Scientist: The target is a plasmid pRiA4b ORF-3 family protein from an uncultured Sneathiella species, possibly a single domain of it. Where does the binder sit?

Colleague: Along a helix near the target's C-terminus and a neighbouring loop. Whether a change helps or hurts binding is a computed prediction, as is every structure, with no measurement to confirm it.

Scientist: Here is the target: MNRKIKLKIALKDITPVIWRQVIVSHELTLPELHGVLQGAMEWSDCHLHSFLIDGREYHMPDDEEEIGETDSLDERNYTIGDVLNGVSRFSYYYDFGDNWCHEIDVEESYTDLELHMKAPVCVAGERACPPEDCGGVSGYLEYVDAITNPEHPRHDEMMVWSGPYDPSCFSPSQATHMITAIRTIYQIRG

And the starting 65-residue minibinder: GLVEKLAEIAKNIKDDEQLDETIKELAKKMKELGKETGIDPEEMKKLTKKLVLILIKFYFQIKSQ

The predicted pose of the binder on its target:
Amino acid sequence: MNRKIKLKIALKDITPVIWRQVIVSHELTLPELHGVLQGAMEWSDCHLHSFLIDGREYHMPDDEEEIGETDSLDERNYTIGDVLNGVSRFSYYYDFGDNWCHEIDVEESYTDLELHMKAPVCVAGERACPPEDCGGVSGYLEYVDAITNPEHPRHDEMMVWSGPYDPSCFSPSQATHMITAIRTIYQIRG
Amino acid sequence: GLVEKLAEIAKNIKDDEQLDETIKELAKKMKELGKETGIDPEEMKKLTKKLVLILIKFYFQIKSQ
């Protein structure tokens, strides 16, 4: 019943790879998994998202969307356990303008007897995530070139836009607190 | 301004447990402010997420010094 799984999340098409490892309960709903991914990426959930799992798309319907015109499923009706039976890899898309694609590998599963760690938790990762709204992979690469080179024509513009940014910076504890914060905010009903 | 106030708050946070408590208080205060001002609850949640992420970044920057 109380199974947990380790997921490795990697941003597609960025080198060196920006990645995170998280441990989550298999009872987590897909909207809750979306929140974990937002926290791990240090983003604020200001854009649409979807999951592609075993050939099926899952998304959060908005107030004005007509669902009957697509094959997309309402993610609110599914847990990780419902959708990952036998699945070893799936995709998560965030911000359809910037088109961030995350490849997520299902690495291990645990029972509570095997793992006494609280979930969700970020246990490993590498490199800082791209700033939200930086323009997808190509925009990120231009951003990094500008922000890390004081001689770049757009250096001052980027420093004003994002503040200081260190592409090599990552802390699992910081990512875990970001995850926890997002989940706390979602649990406060308005 | 507001970013400077978040930096001051982060400086006074002693440990990770107090960080979590401070996040809960900030989220509750933002929800109450949204009700008082009539701001759309979903827009208030987006703003709250941004502020809390900034607070966490300041806290960990201070701790890394």

Colleague: The site spans target S173 to R189 on the helix and E42 to C46 on the loop, facing the binder's second and third helices. Substitutions are always in the binder, and each design is compared with the reference, the best so far.

Scientist: Take L19→M, K24→D and K57→Y. L19 rests on target H177, K24 grazes T184, and K57 lies against M178 and forms a salt bridge with E42. Does the predicted grip weaken or strengthen?

Colleague: It weakens greatly, and no reliable placement emerges. Tyrosine cannot keep the salt bridge, but any of the substitutions could be responsible.

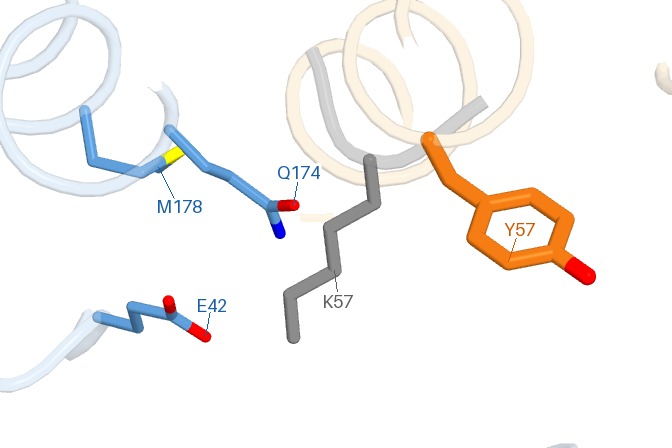
K57→Y near target E42, Q174 and M178, with the old side chain gray, the new one orange and target residues blue. Dashes in these pictures mark polar contacts in a single prediction; some don't hold up in repeat predictions, and the text doesn't count them.

Scientist: What is the net effect of K45→I, K46→L and F60→R? K45 brushes target I185, K46 meets C46, and F60 covers S173, Q174 and H177.

Colleague: A large predicted loss, with the binder's position uncertain. Exchanging an aromatic ring for a charge may hurt, though that change isn't isolated.

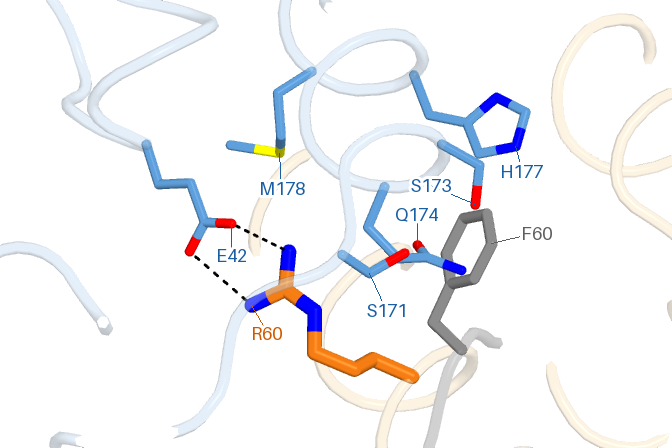
F60→R near target S173, Q174 and H177.

Scientist: With D16→A, K24→R and A27→M, is binding tighter? D16 leans on target H177, while K24 skims T184 and A27 skims I185 and I188.

Colleague: No, it is predicted to be much looser. A16 hardly reaches H177 and R24 finds no lasting partner. M27 meets target A181, T184 and I185, but binder I23, K31 and V52 lose contacts, so its bulk may displace its neighbours.

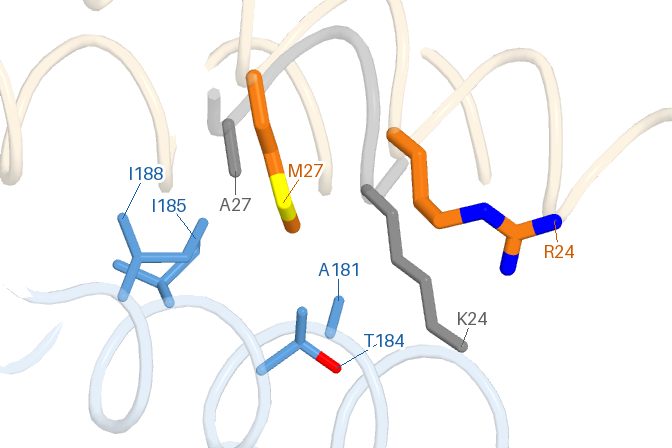
A27→M and K24→R near target A181, T184, I185 and I188.

Scientist: What does K57→L alone do to the grip? That is the lysine touching target E42 and M178.

Colleague: It weakens it in the prediction. Leucine gives up both partners and only brushes target Q174, suggesting that this position needs a long, positive side chain to reach the glutamate.

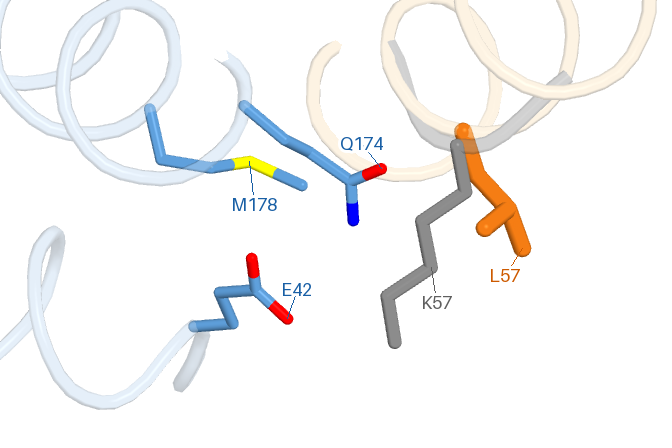
K57→L near target E42, Q174 and M178.

Scientist: I56 sits against target H177 and M178. Is I56→M a net gain or loss?

Colleague: A large computed loss. Methionine keeps those partners and adds A181, but binder L19 leaves H177 and K49 loses its hydrogen bond to the target S44 backbone. Compact, branched isoleucine may seat the helices better.

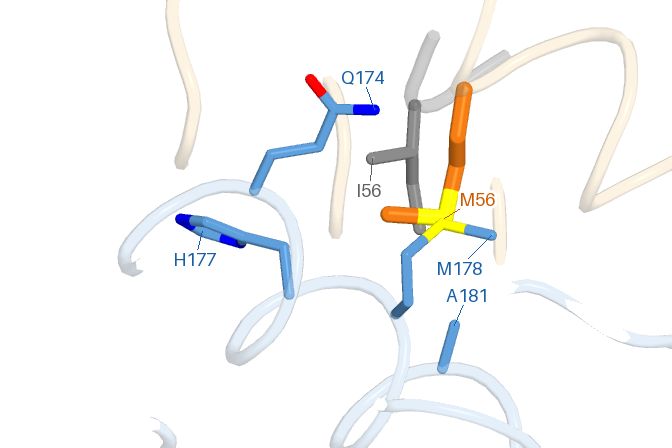
I56→M near target H177, M178 and A181.

Scientist: Does the design with D20→E and I23→Q bind more tightly? D20 is just within reach of target H177, and I23 rests on A181.

Colleague: No, less tightly, as modelled. E20 still only grazes H177, and Q23 makes glancing contact with H177 and A181. A polar amide probably suits that alanine poorly, though the substitutions aren't separated.

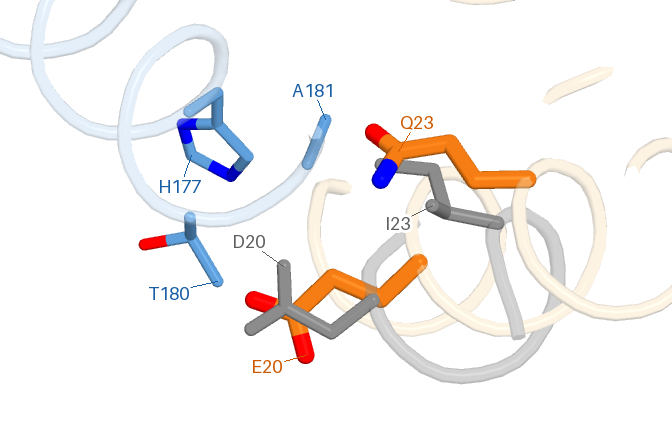
I23→Q and D20→E near target H177, T180 and A181.

Scientist: How does the grip respond to K50→M, L53→W and K57→N? K50 skims target S44 and C46, L53 nestles against W43, S44 and M178, and K57 pairs with E42.

Colleague: It is predicted to weaken sharply. M50 has no stable contact, W53 trades W43 and S44 for E42, and N57 hydrogen-bonds to target Q174 in place of the salt bridge. Tryptophan may be too large, and the lost charge probably contributes.

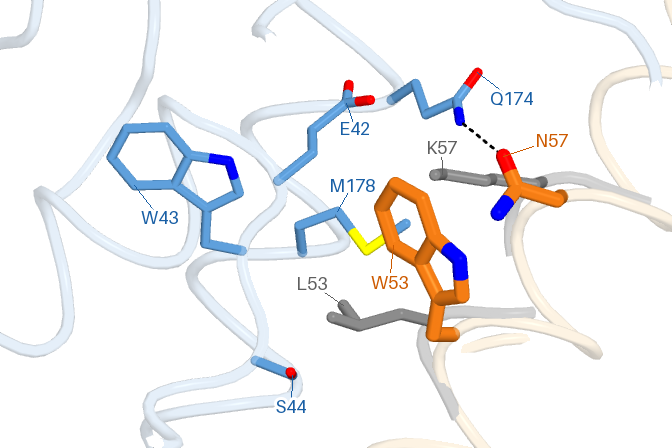
L53→W and K57→N near target E42, W43, S44, Q174 and M178.

Scientist: What is the net result of L19→M with F60→W? Both original residues touch target H177, and F60 also meets S173 and Q174.

Colleague: A heavy predicted loss, without a dependable binding mode. Both remain hydrophobic, so shape may matter, but there are no trustworthy contacts to show how.

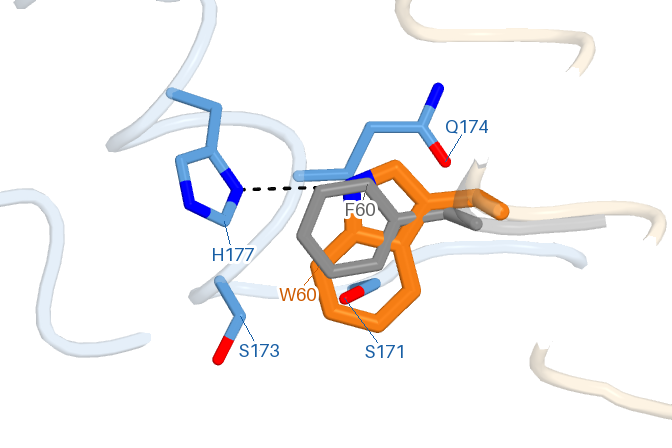
F60→W near target S173, Q174 and H177.

Scientist: Do A27→Y and V52→I tighten binding? A27 lightly touches target I185 and I188, and V52 presses on I185.

Colleague: No, the prediction is far weaker and the placement unresolved. Both add bulk beside I185, where room may be scarce.

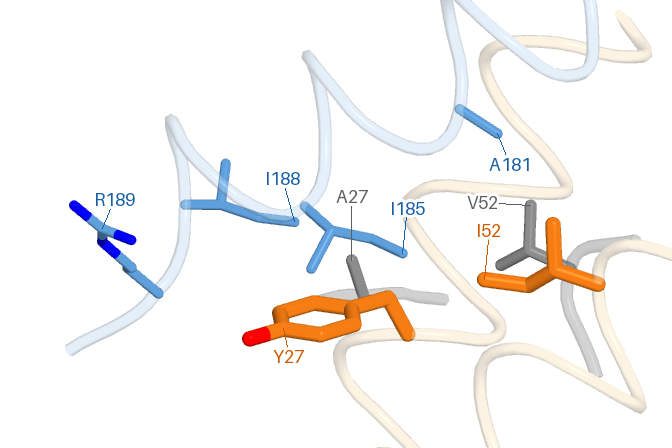
A27→Y and V52→I near target A181, I185 and I188.

Scientist: Consider D20→Y, L53→I and F60→N. D20 grazes target H177, L53 meets W43, S44 and M178, and F60 covers S173, Q174 and H177. Stronger grip or weaker?

Colleague: Much weaker by prediction, with no convincing complex. Asparagine offers less surface than phenylalanine and isoleucine branches differently from leucine, but the cause can't be assigned.

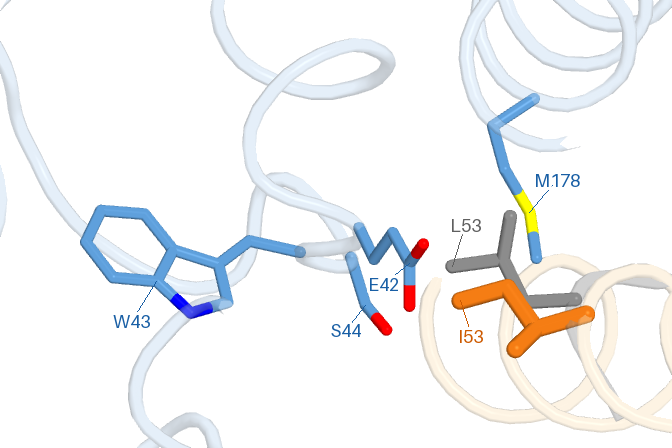
L53→I near target E42, W43, S44 and M178.

Scientist: K28 lies against target I188. What is the net effect of K28→L?

Colleague: Essentially none is predicted, so the lysine stays. Leucine touches the same isoleucine, suggesting that either side chain supplies enough hydrocarbon.

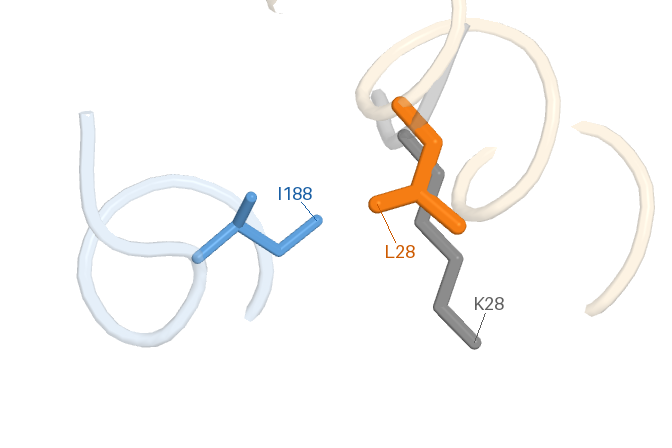
K28→L beside target I188.

Scientist: Is binding tighter with L53→F and K57→R? L53 touches target W43, S44 and M178, and K57 touches E42 and M178.

Colleague: Yes, it is predicted to be tighter, and this becomes the reference. F53 contacts target E42, W43, M178 and I182. R57 keeps the salt bridge and adds a hydrogen bond to the E42 backbone. The ring plausibly fills the space between loop and helix while arginine holds its edge, though neither can take sole credit.

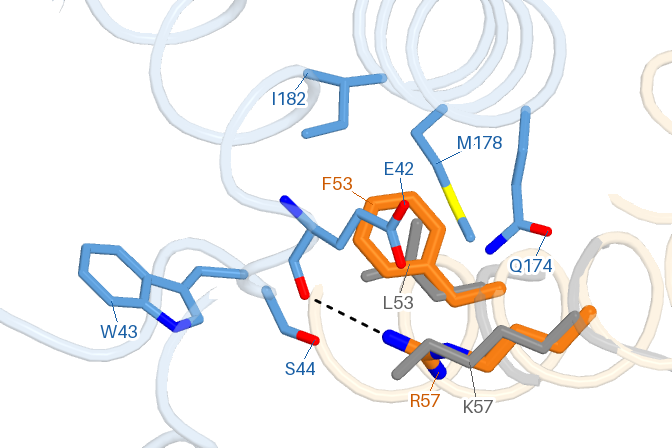
L53→F and K57→R near target E42, W43, M178 and I182.

Scientist: What happens to the grip with F60→L, at the position covering target S173, Q174 and H177?

Colleague: The modelled grip weakens. Leucine loses S173, and binder R57 loses its hydrogen bond to the E42 backbone. Phenylalanine's broad face seems to fit better and may steady the arginine.

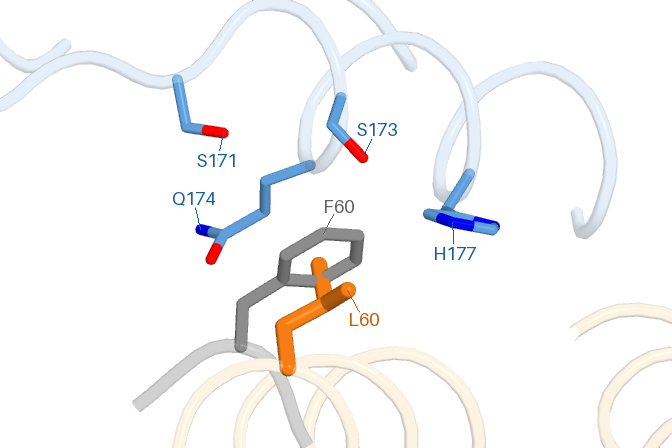
F60→L near target S173, Q174 and H177.

Scientist: K49 forms a salt bridge with target D45, hydrogen-bonds to Y186 and the S44 and D45 backbone, and touches I185. What is the net effect of K49→I?

Colleague: A large predicted gain, giving a new reference. I49 settles against target S44, I182 and I185. Binder K45 takes over the D45 salt bridge, and the backbone of binder P41 hydrogen-bonds to target R189. Burying a charge beside those isoleucines probably cost more than the lysine's polar bonds repaid.

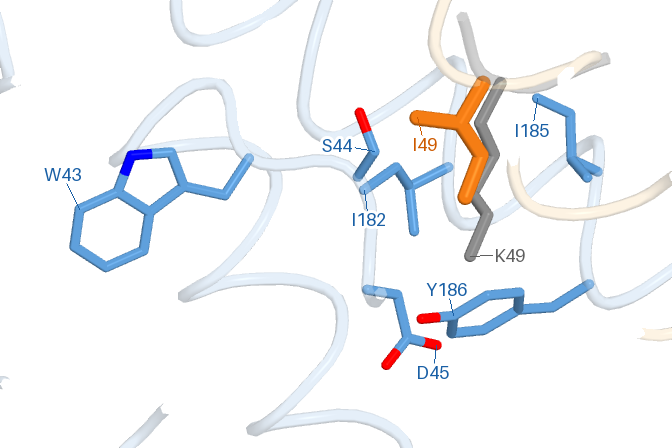
K49→I near target S44, D45, I182, I185 and Y186.

Scientist: Do D20→E, T37→A and K45→A make binding tighter? D20 brushes target H177, T37 has no lasting contact, and K45 pairs with D45 while lying on Y186 and R189.

Colleague: Yes, tighter in the prediction, and all are carried forward. E20 now hydrogen-bonds to target H177 and touches T180, while A37 stays clear of the target. A45 gives up the salt bridge but keeps Y186 and R189, and binder I49 gains Y186. Closer packing may help, as may glutamate's reach, although E20 made no such bond alongside Q23.

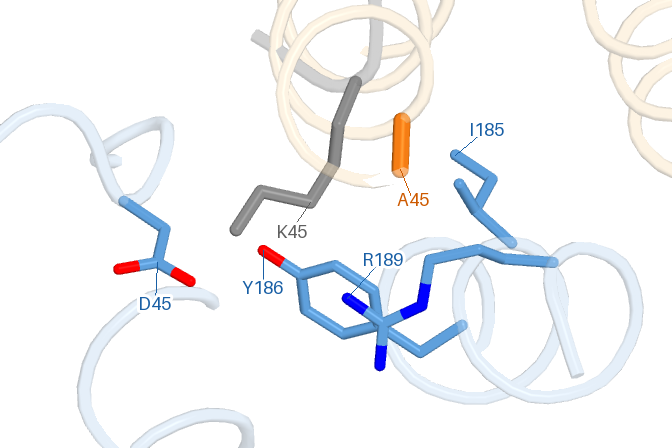
K45→A near target D45, Y186 and R189.

Scientist: Do K46→L, F53→R and I56→H strengthen or weaken the grip? K46 touches target D45, F53 sits among E42, W43, M178 and I182, and I56 meets H177 and M178.

Colleague: They weaken it, as computed. L46 stays on D45. R53 hydrogen-bonds to target S44 and the Q38 and W43 backbone, and H56 to the Q174 backbone, but they give up I182 and H177 respectively. The new bonds probably don't compensate for burying polar groups.

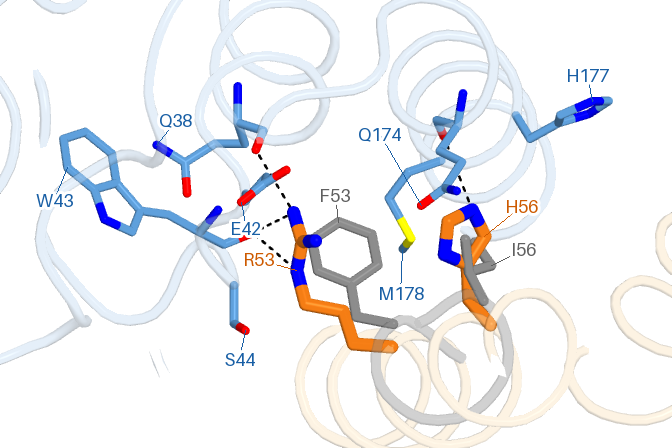
F53→R and I56→H near target Q38, W43, S44, Q174 and M178.

Scientist: V52 rests on target I185. What is the net change with V52→L?

Colleague: A predicted loss. Leucine adds target A181, but binder K28 leaves I188 and A45 leaves Y186 and R189. The larger side chain may prop the surfaces apart.

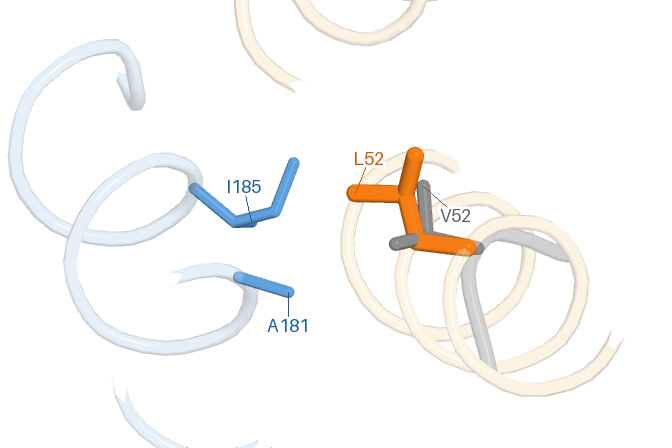
V52→L near target A181 and I185.

Scientist: With I23→Y, K31→F and K46→Q, does it bind more tightly? I23 touches target A181, K31 lies on I188 and hydrogen-bonds to its backbone, and K46 meets D45.

Colleague: No, about as tightly by prediction, so the reference stands. Y23 adds target T184, F31 spreads over I185, I188 and R189, and Q46 hydrogen-bonds to the D45 backbone. These gains may be offset by the hydrogen bonds lost at binder positions 20 and 31.

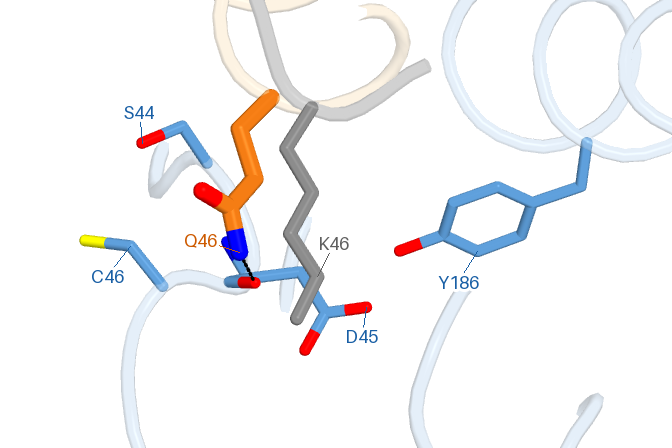
K46→Q near target S44, D45 and C46.

Scientist: Which design is best overall?

Colleague: The one carrying D20→E, T37→A, K45→A, K49→I, L53→F and K57→R. It has a confidently modelled interface and is predicted to bind far better than the start.

Its sequence is: GLVEKLAEIAKNIKDDEQLEETIKELAKKMKELGKEAGIDPEEMAKLTIKLVFILIRFYFQIKSQ

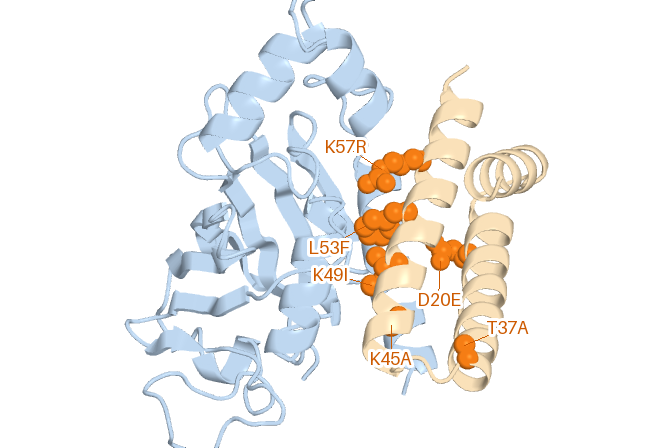
The final complex, with the target pale blue, the binder pale orange and side chains that differ from the start as orange spheres.

Scientist: So what does this target want from a binder?

Colleague: The predictions favor a closely fitted hydrophobic face on the binder's third helix. Isoleucine at 49, against target I182 and I185, is the clearest single improvement. Beside it they favor valine at 52, phenylalanine at 53 against target W43 and M178, isoleucine at 56, and phenylalanine at 60 over target S173, Q174 and H177.

At the edges, they favor a long, positive side chain at 57 facing target E42. Glutamate at 20 and alanine at 45 have support only as part of a group, and position 28 accepts lysine or leucine.

They disfavor charged or polar groups in the hydrophobic centre, leucine at 57 or 60, methionine at 56, and extra bulk at 52 and probably 27. A side chain that gains contacts can still lower predicted binding, apparently by unseating its neighbours.